The binder covers a patch of a bacterial ABM domain-containing protein that runs from a helical stretch, across a loop and onto a strand, with nonpolar side chains lying among polar and charged ones.

Target sequence: MKIINVELTVKPALEDDYEQFVSELVEHSAEEEGNISYDHFKKLNAAHEYEIIEHWKDQQAVANHNETAHFQKFLAHIEDYVTKPPVILRMDYTE

The binder is an antibody Fv, starting from these heavy and light chains: VH: QVQLVQSGAEVKKPGASVKVSCKASGYISGFSRTHWVRQAPGQGLEWMGYIFTLFEVTKYNEKFRGKATMTSDTSASTAYMELSSLRSDDTAVYYCARLIKGPSATHYWGQGTTVTVSS VL: DIVMTQSPSTLSASVGDRVTITCKASQDIYSYLAWYQQKPGKAPKLLISDADYLQSGVPSRFSGSGSGTEFTLTISSLQPDDFATYFCQQSWSTEWTFGQGTKLEIK

This is the structural model for those sequences.
Amino acid sequence: MKIINVELTVKPALEDDYEQFVSELVEHSAEEEGNISYDHFKKLNAAHEYEIIEHWKDQQAVANHNETAHFQKFLAHIEDYVTKPPVILRMDYTE
Amino acid sequence: QVQLVQSGAEVKKPGASVKVSCKASGYISGFSRTHWVRQAPGQGLEWMGYIFTLFEVTKYNEKFRGKATMTSDTSASTAYMELSSLRSDDTAVYYCARLIKGPSATHYWGQGTTVTVSS
Amino acid sequence: DIVMTQSPSTLSASVGDRVTITCKASQDIYSYLAWYQQKPGKAPKLLISDADYLQSGVPSRFSGSGSGTEFTLTISSLQPDDFATYFCQQSWSTEWTFGQGTKLEIK
């Protein structure tokens, strides 16, 4: 199982637009065959900070996700919403 | 100001390979993709692909899949594009470009690298 | 692929003329359109981003308009320095596509 955490710091004036923008990514990513879960969180104690937590079946599922229209749209436009580059943590989980 | 500085012109024989570099100087968000664009003599601009190191994504125009290889060295603020199995129709100017976001969105282009494949 | 179609391919005009170049997208690209000027042996120079946002240092005689699928670059009073090739480009997709170019020639 592949786990990806994406931490985002959003421009204060754009939080509502950002949440609407990312909702499309979350909805369509959760529908992908190889997706186990795809969830978007807002940090309660850190203003304008969000996290996407992704669980993928395997590396092929991640590679397929990277080719999807909804992910490509996110890549094309996410820079408009954030104040700094996202922090991305990538982990392997094996039982 | 941001500058993208590319490696110098190359003259190659058919069958060789070439690696073009694109070094960023000045402040550039680590968040932007590095795109590669070619322009054959007397022709328009043709998108070849991009590398987005932050997300570990490389996307190729299908025309260049297997011909071009895009890599980066973030410690050197440098992107690379390697062309393999060169043919005379690979003769072109190769540009790197980045879309930089800010109060006024802008696109920065390298000066271009001329690759000439002698027949 | 998002296809960008420019017209005309070649435009002959005189200094002082008002010229218009159009760019049509094969699908909605909203306002994610750029206009470039290119002179021989030089890299493309960005004139306009986001369909209508004039870049710093670009003369105010240049303007852009449009959204969705149809876009226009206008030069209100042509100057000698403006004879060049012009390209539109979409950045709605991560897969950039360019118009074929419009060569603006002196009449």

All structures and outcomes here are computed, and none has been checked by experiment. Numbering is sequential along each chain rather than by an antibody scheme. Binder residues are marked heavy or light, and unmarked residues are the target's. Each design is made from, and compared with, the best one so far, called the template.

Q: Heavy Leu54, in CDR-H2, rests against target Ile88, and its backbone hydrogen-bonds to Arg90. Is binding lost with heavy Leu54 to Tyr?

A: Yes, predicted binding declines. The tyrosine keeps both contacts, reaches Pro85 and Pro86, and hydrogen-bonds to the Pro86 backbone, but heavy Phe31 loses touch with Val82. Fitting the larger ring may cost more than its added contacts return.

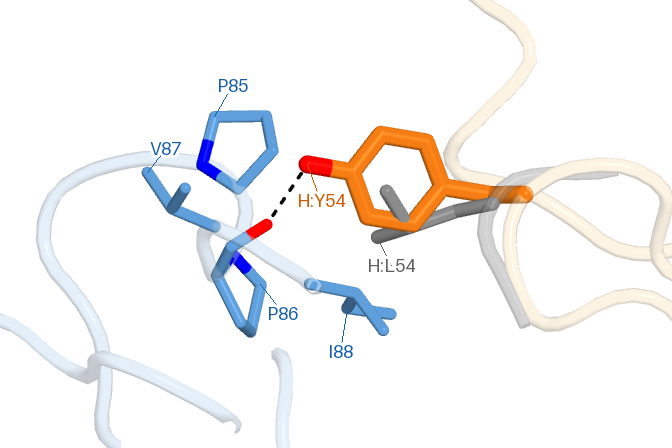
Heavy Leu54 to Tyr, with the old side chain gray, the new one orange, and target Pro85, Pro86, Val87 and Ile88 blue. Only one of the repeated predictions is pictured each time, with dashes for its possible hydrogen bonds; the text follows the consensus of the predictions, so the two can differ.

Q: Light Trp92, in CDR-L3, lies against target Lys73 and His77, with a hydrogen bond from its backbone to His77. Does light Trp92 to Gln gain or lose affinity?

A: It loses a great deal of predicted affinity. The binder can no longer be placed reliably, perhaps because glutamine cannot replace the broad ring covering His77.

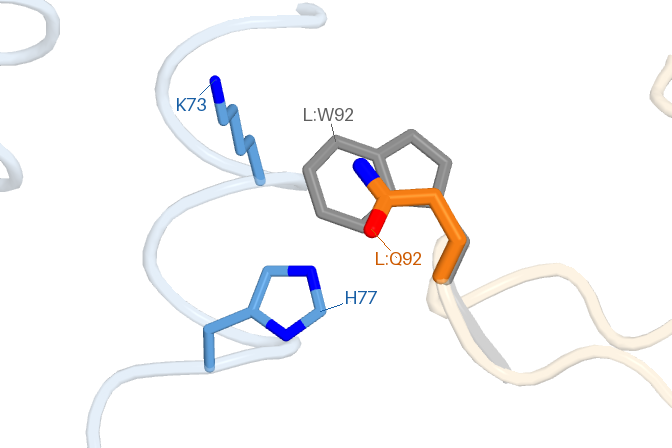
Light Trp92 to Gln, beside target Lys73 and His77.

Q: Heavy Gly102, in CDR-H3, has no consistent contact with the target. Does heavy Gly102 to Lys tend to improve or spoil binding?

A: It tends to improve predicted binding, and this design becomes the template. The lysine finds no lasting partner either, so contacts do not explain the gain. Its positive charge might suit the acidic Glu79 and Asp80, which neighbouring heavy Lys101 touches.

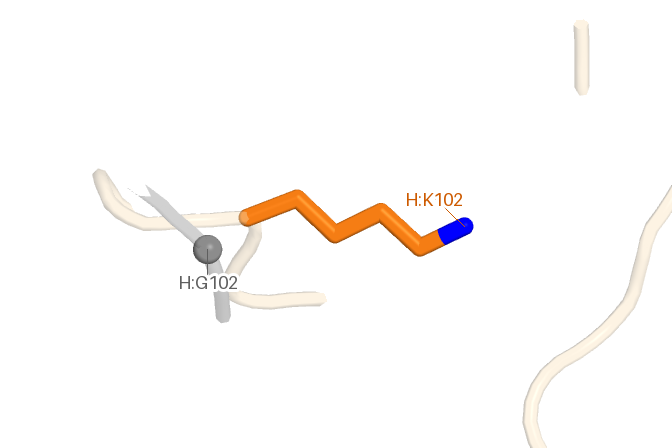
Heavy Gly102 to Lys, with no target residue near enough to draw.

Q: Heavy Glu56, in CDR-H2, lies along target Arg90 and forms a salt bridge with it. Does heavy Glu56 to Trp affect binding?

A: It seems to: modelled binding weakens sharply, and no dependable arrangement of the complex emerges. Trading the partner charge of Arg90 for a bulky neutral ring is the likely cause.

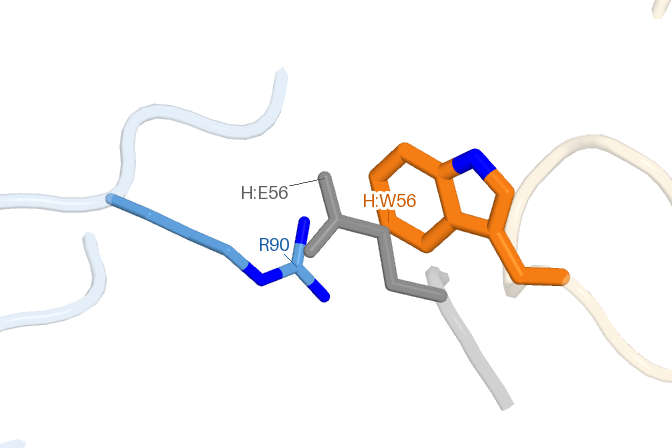
Heavy Glu56 to Trp, beside target Arg90.

Q: Heavy Phe31, in CDR-H1, spreads over target Ile78, Glu79, Val82, Lys84, Pro85 and Pro86. Is binding lost with heavy Phe31 to Leu?

A: No, predicted binding is roughly preserved, though the template keeps phenylalanine. Leucine gives up Ile78 and Lys84 but holds the rest, suggesting that a smaller nonpolar side chain covers enough of this patch.

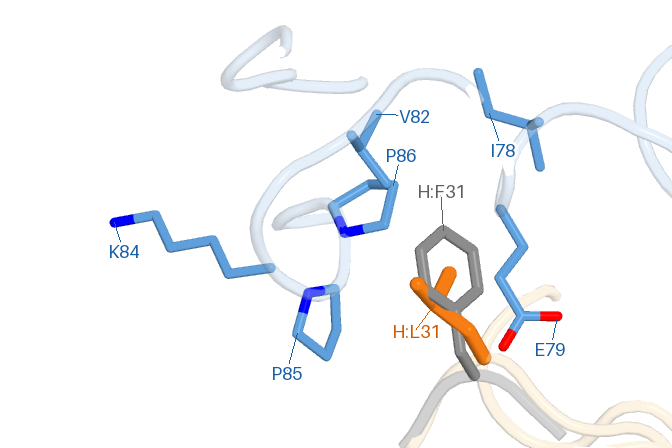
Heavy Phe31 to Leu, among target Ile78, Glu79, Val82, Lys84, Pro85 and Pro86.

Q: Heavy Tyr50, in CDR-H2, hydrogen-bonds to target Gln72. Does heavy Tyr50 to Gln gain or lose affinity compared with the template?

A: It is predicted to lose much affinity. The glutamine makes no stable contact, probably because it is too short to reach Gln72. Elsewhere, target Glu67 gains a salt bridge with heavy Arg65 but also comes near the like charge of heavy Glu62.

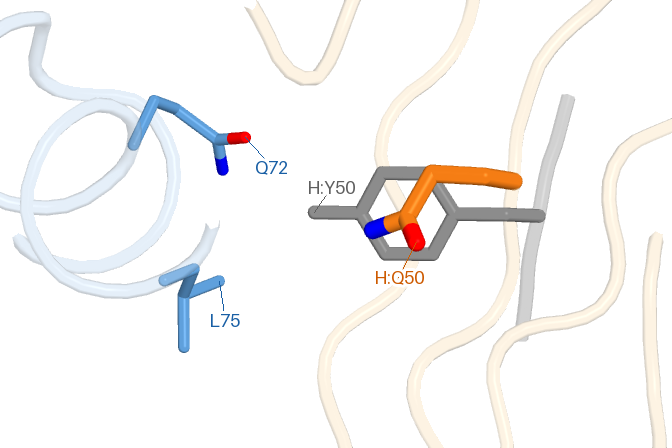
Heavy Tyr50 to Gln, with target Gln72 and Leu75.

Q: Heavy Glu56 pairs with target Arg90 in the template. Does heavy Glu56 to Tyr tend to improve or spoil binding?

A: It spoils predicted binding badly, leaving the binder's placement uncertain. Tyrosine is smaller than tryptophan and offers a hydroxyl, but both are uncharged rings. The position appears to need the negative charge, a slimmer side chain, or both.

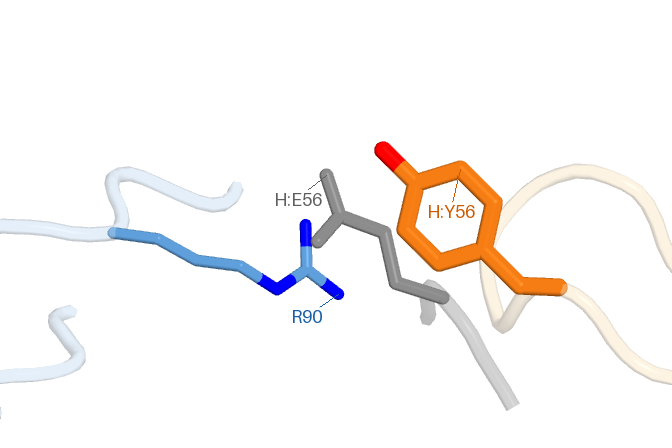
Heavy Glu56 to Tyr, beside target Arg90.

Q: Heavy Val57, in CDR-H2, nestles against target Asn66, Phe71 and Leu75. Does heavy Val57 to Tyr change how the binder binds?

A: It seems to: computed binding becomes far weaker, with no trustworthy bound structure. The space that fits valine is probably too tight for an aromatic ring.

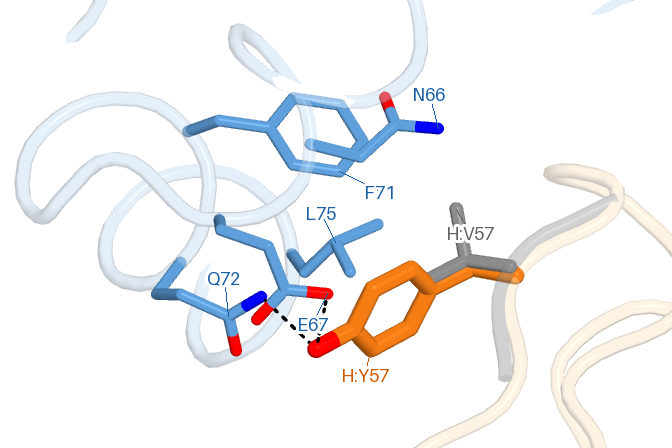
Heavy Val57 to Tyr, among target Asn66, Glu67, Phe71, Gln72 and Leu75.

Q: Heavy Phe55, in CDR-H2, sits among target Phe74, Leu75 and Ile88, while its backbone hydrogen-bonds to Arg90. Is binding lost with heavy Phe55 to Glu?

A: Yes, predicted binding declines steeply, and the complex is too uncertain to assign contacts. A carboxylate is costly to pull out of water, and this oily cluster likely offers little in return.

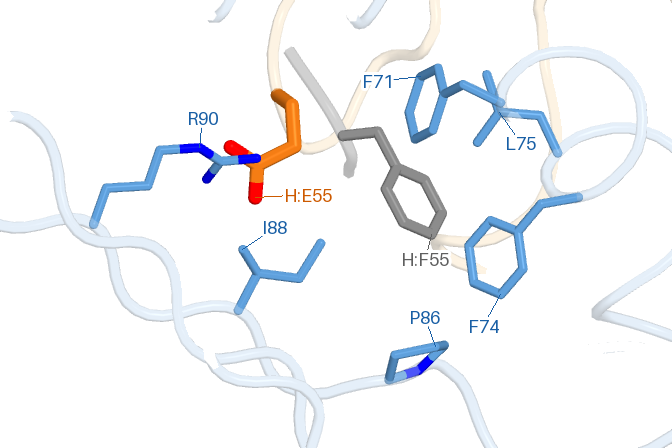
Heavy Phe55 to Glu, laid onto the earlier design's pose, with target Phe71, Phe74, Leu75, Pro86, Ile88 and Arg90.

Q: In the current template, light Trp92 leans on target His77 and hydrogen-bonds to it through its own backbone. Does light Trp92 to His gain or lose affinity?

A: It loses predicted affinity. The backbone bond survives, and both the new histidine and light Tyr32 add hydrogen bonds to His77, but the packing is gone. Given the larger loss with glutamine, ring surface seems to matter more here than extra polar bonds.

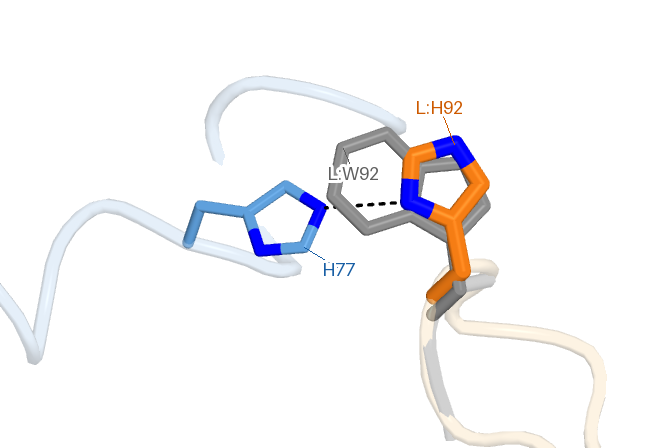
Light Trp92 to His, beside target His77.

Q: Heavy Val57 touches target Asn66, Phe71 and Leu75. Does heavy Val57 to Met tend to improve or spoil binding?

A: It is expected to spoil it severely, and the binder finds no convincing position. Methionine is nonpolar and flexible, yet like tyrosine it is longer than valine, which points to a need for a compact shape.

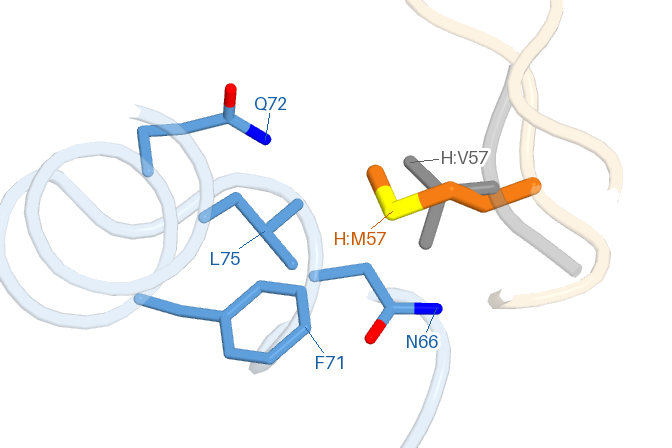
Heavy Val57 to Met, among target Asn66, Phe71, Gln72 and Leu75.

Q: Heavy Thr58, in CDR-H2, only grazes target Glu67. Does heavy Thr58 to Tyr affect binding?

A: It seems to: predicted binding weakens. Tyrosine brushes Glu67 just as lightly, so the contacts offer no explanation.

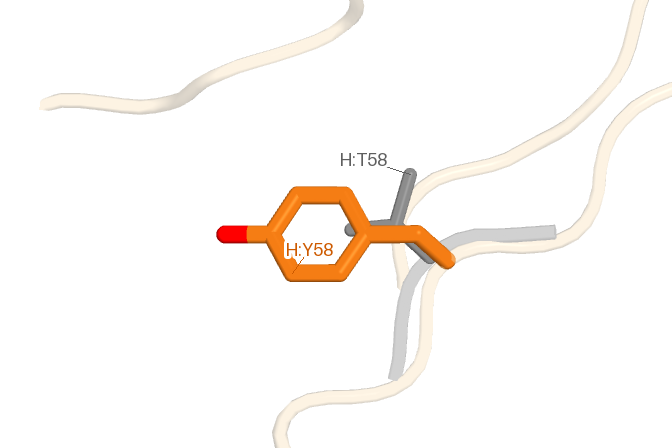
Heavy Thr58 to Tyr, with no target residue close enough to show.

Q: Heavy Arg33, in CDR-H1, hydrogen-bonds to the backbone of target Leu75. Is binding lost with heavy Arg33 to Leu?

A: Yes, modelled binding falls a long way, and how the partners meet becomes unclear. A leucine side chain has neither arginine's reach nor its hydrogen-bond donors, which may account for the loss.

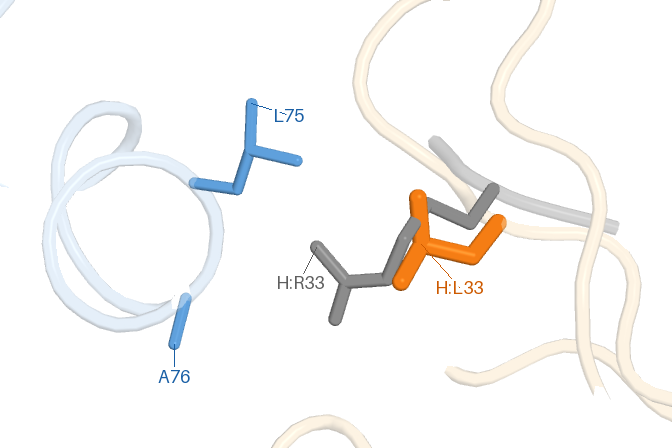
Heavy Arg33 to Leu, with target Leu75 and Ala76.

Q: Heavy Ser104, in CDR-H3, has no regular partner on the target. Does heavy Ser104 to Arg gain or lose affinity?

A: It gains predicted affinity, and the edit joins heavy Lys102 in the template. The arginine makes no persistent contact itself, although a salt bridge appears between heavy Arg65 and target Glu67. The benefit may be indirect, through loop shape or longer-range attraction to the acidic target.

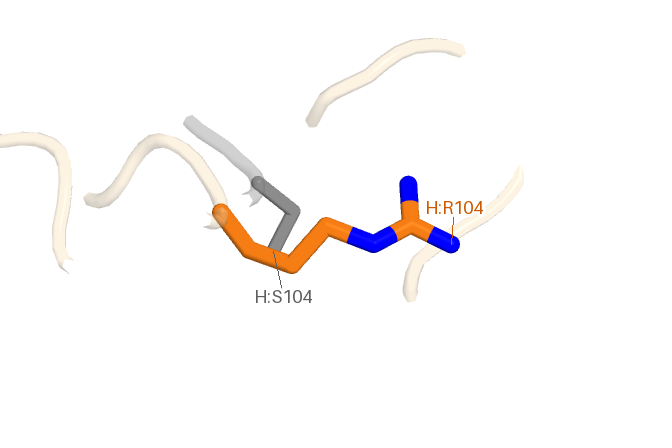
Heavy Ser104 to Arg, with no target residue near enough to draw.

Q: Heavy Leu54 still meets target Ile88 with its side chain and Arg90 with its backbone. Does heavy Leu54 to Gln tend to improve or spoil binding?

A: It greatly spoils computed binding, and no reliable complex results. A polar amide probably suits Ile88 poorly. Tyrosine, bulky but largely nonpolar, costs less, so a medium-sized nonpolar side chain seems preferred.

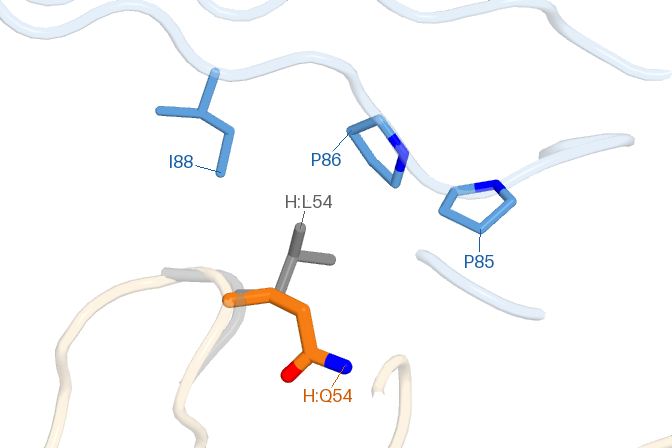
Heavy Leu54 to Gln, with target Pro85, Pro86 and Ile88.

Q: Heavy Gly30, in CDR-H1, makes only glancing contact with target Pro85. Does heavy Gly30 to Pro affect binding?

A: It seems to: predicted binding improves, and the edit enters the template. The proline presses against Pro85. Heavy Leu54 also picks up Pro85 while losing Ile88 and its backbone bond to Arg90, and heavy Phe55 adds Ile78 and Pro86. New nonpolar contact and a stiffer loop may both contribute.

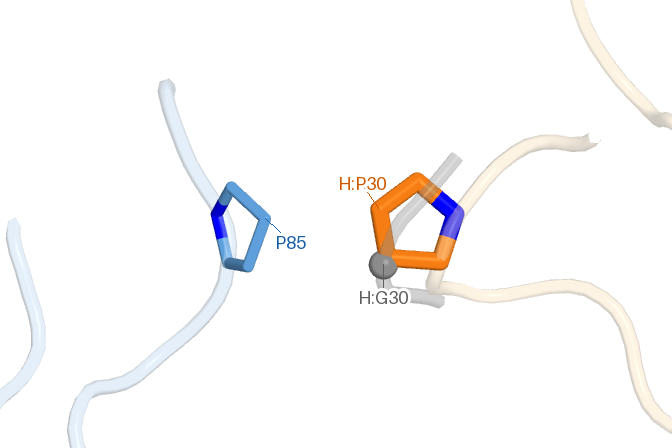
Heavy Gly30 to Pro, beside target Pro85.

The best design overall carries heavy Gly30 to Pro, heavy Gly102 to Lys and heavy Ser104 to Arg. Its interface is modelled with confidence, and its predicted binding is far better than that of the start.

Final sequence: VH: QVQLVQSGAEVKKPGASVKVSCKASGYISPFSRTHWVRQAPGQGLEWMGYIFTLFEVTKYNEKFRGKATMTSDTSASTAYMELSSLRSDDTAVYYCARLIKKPRATHYWGQGTTVTVSS VL: DIVMTQSPSTLSASVGDRVTITCKASQDIYSYLAWYQQKPGKAPKLLISDADYLQSGVPSRFSGSGSGTEFTLTISSLQPDDFATYFCQQSWSTEWTFGQGTKLEIK

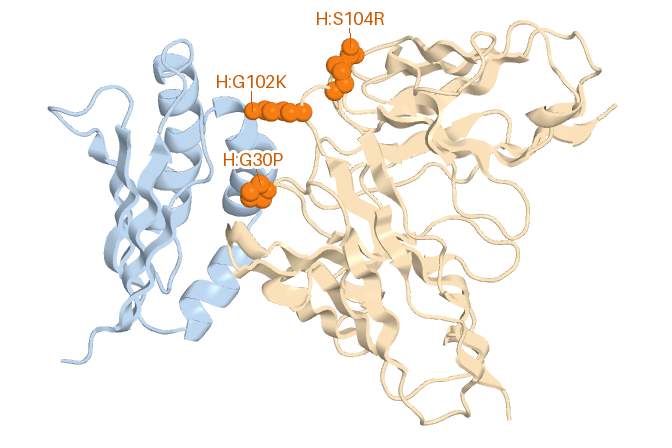
The whole final complex, with the target pale blue, the binder pale orange and the side chains that differ from the start as orange spheres.

Against this target, the predictions favor a closely fitted nonpolar core from CDR-H2: an aromatic ring at heavy 55 for the cluster around Phe74, Leu75 and Ile88, a compact valine at heavy 57 against Phe71 and Leu75, and leucine at heavy 54. The target loop around Pro85 suits proline at heavy 30 and either phenylalanine or leucine at heavy 31. Target His77 is best served by the broad ring of light Trp92.

Around that core, they favor matched polar partners: heavy Glu56 for Arg90 and heavy Tyr50 for Gln72. Heavy Arg33 is also worth keeping, although its bond to Leu75 is not seen in the final interface. Heavy Lys59, heavy Arg65 and heavy Lys101, all left unedited, form salt bridges with Glu67 or Asp80, and positive side chains at heavy 102 and 104 are favored too. In the final model, heavy Lys102 touches Glu79 and hydrogen-bonds to its backbone, despite lying near the like charge of Lys11.

The predictions argue against polar or charged groups in the nonpolar core, longer side chains at heavy 57, aromatic rings at heavy 54, 56 or 58, and trading well-fitted packing for extra hydrogen bonds.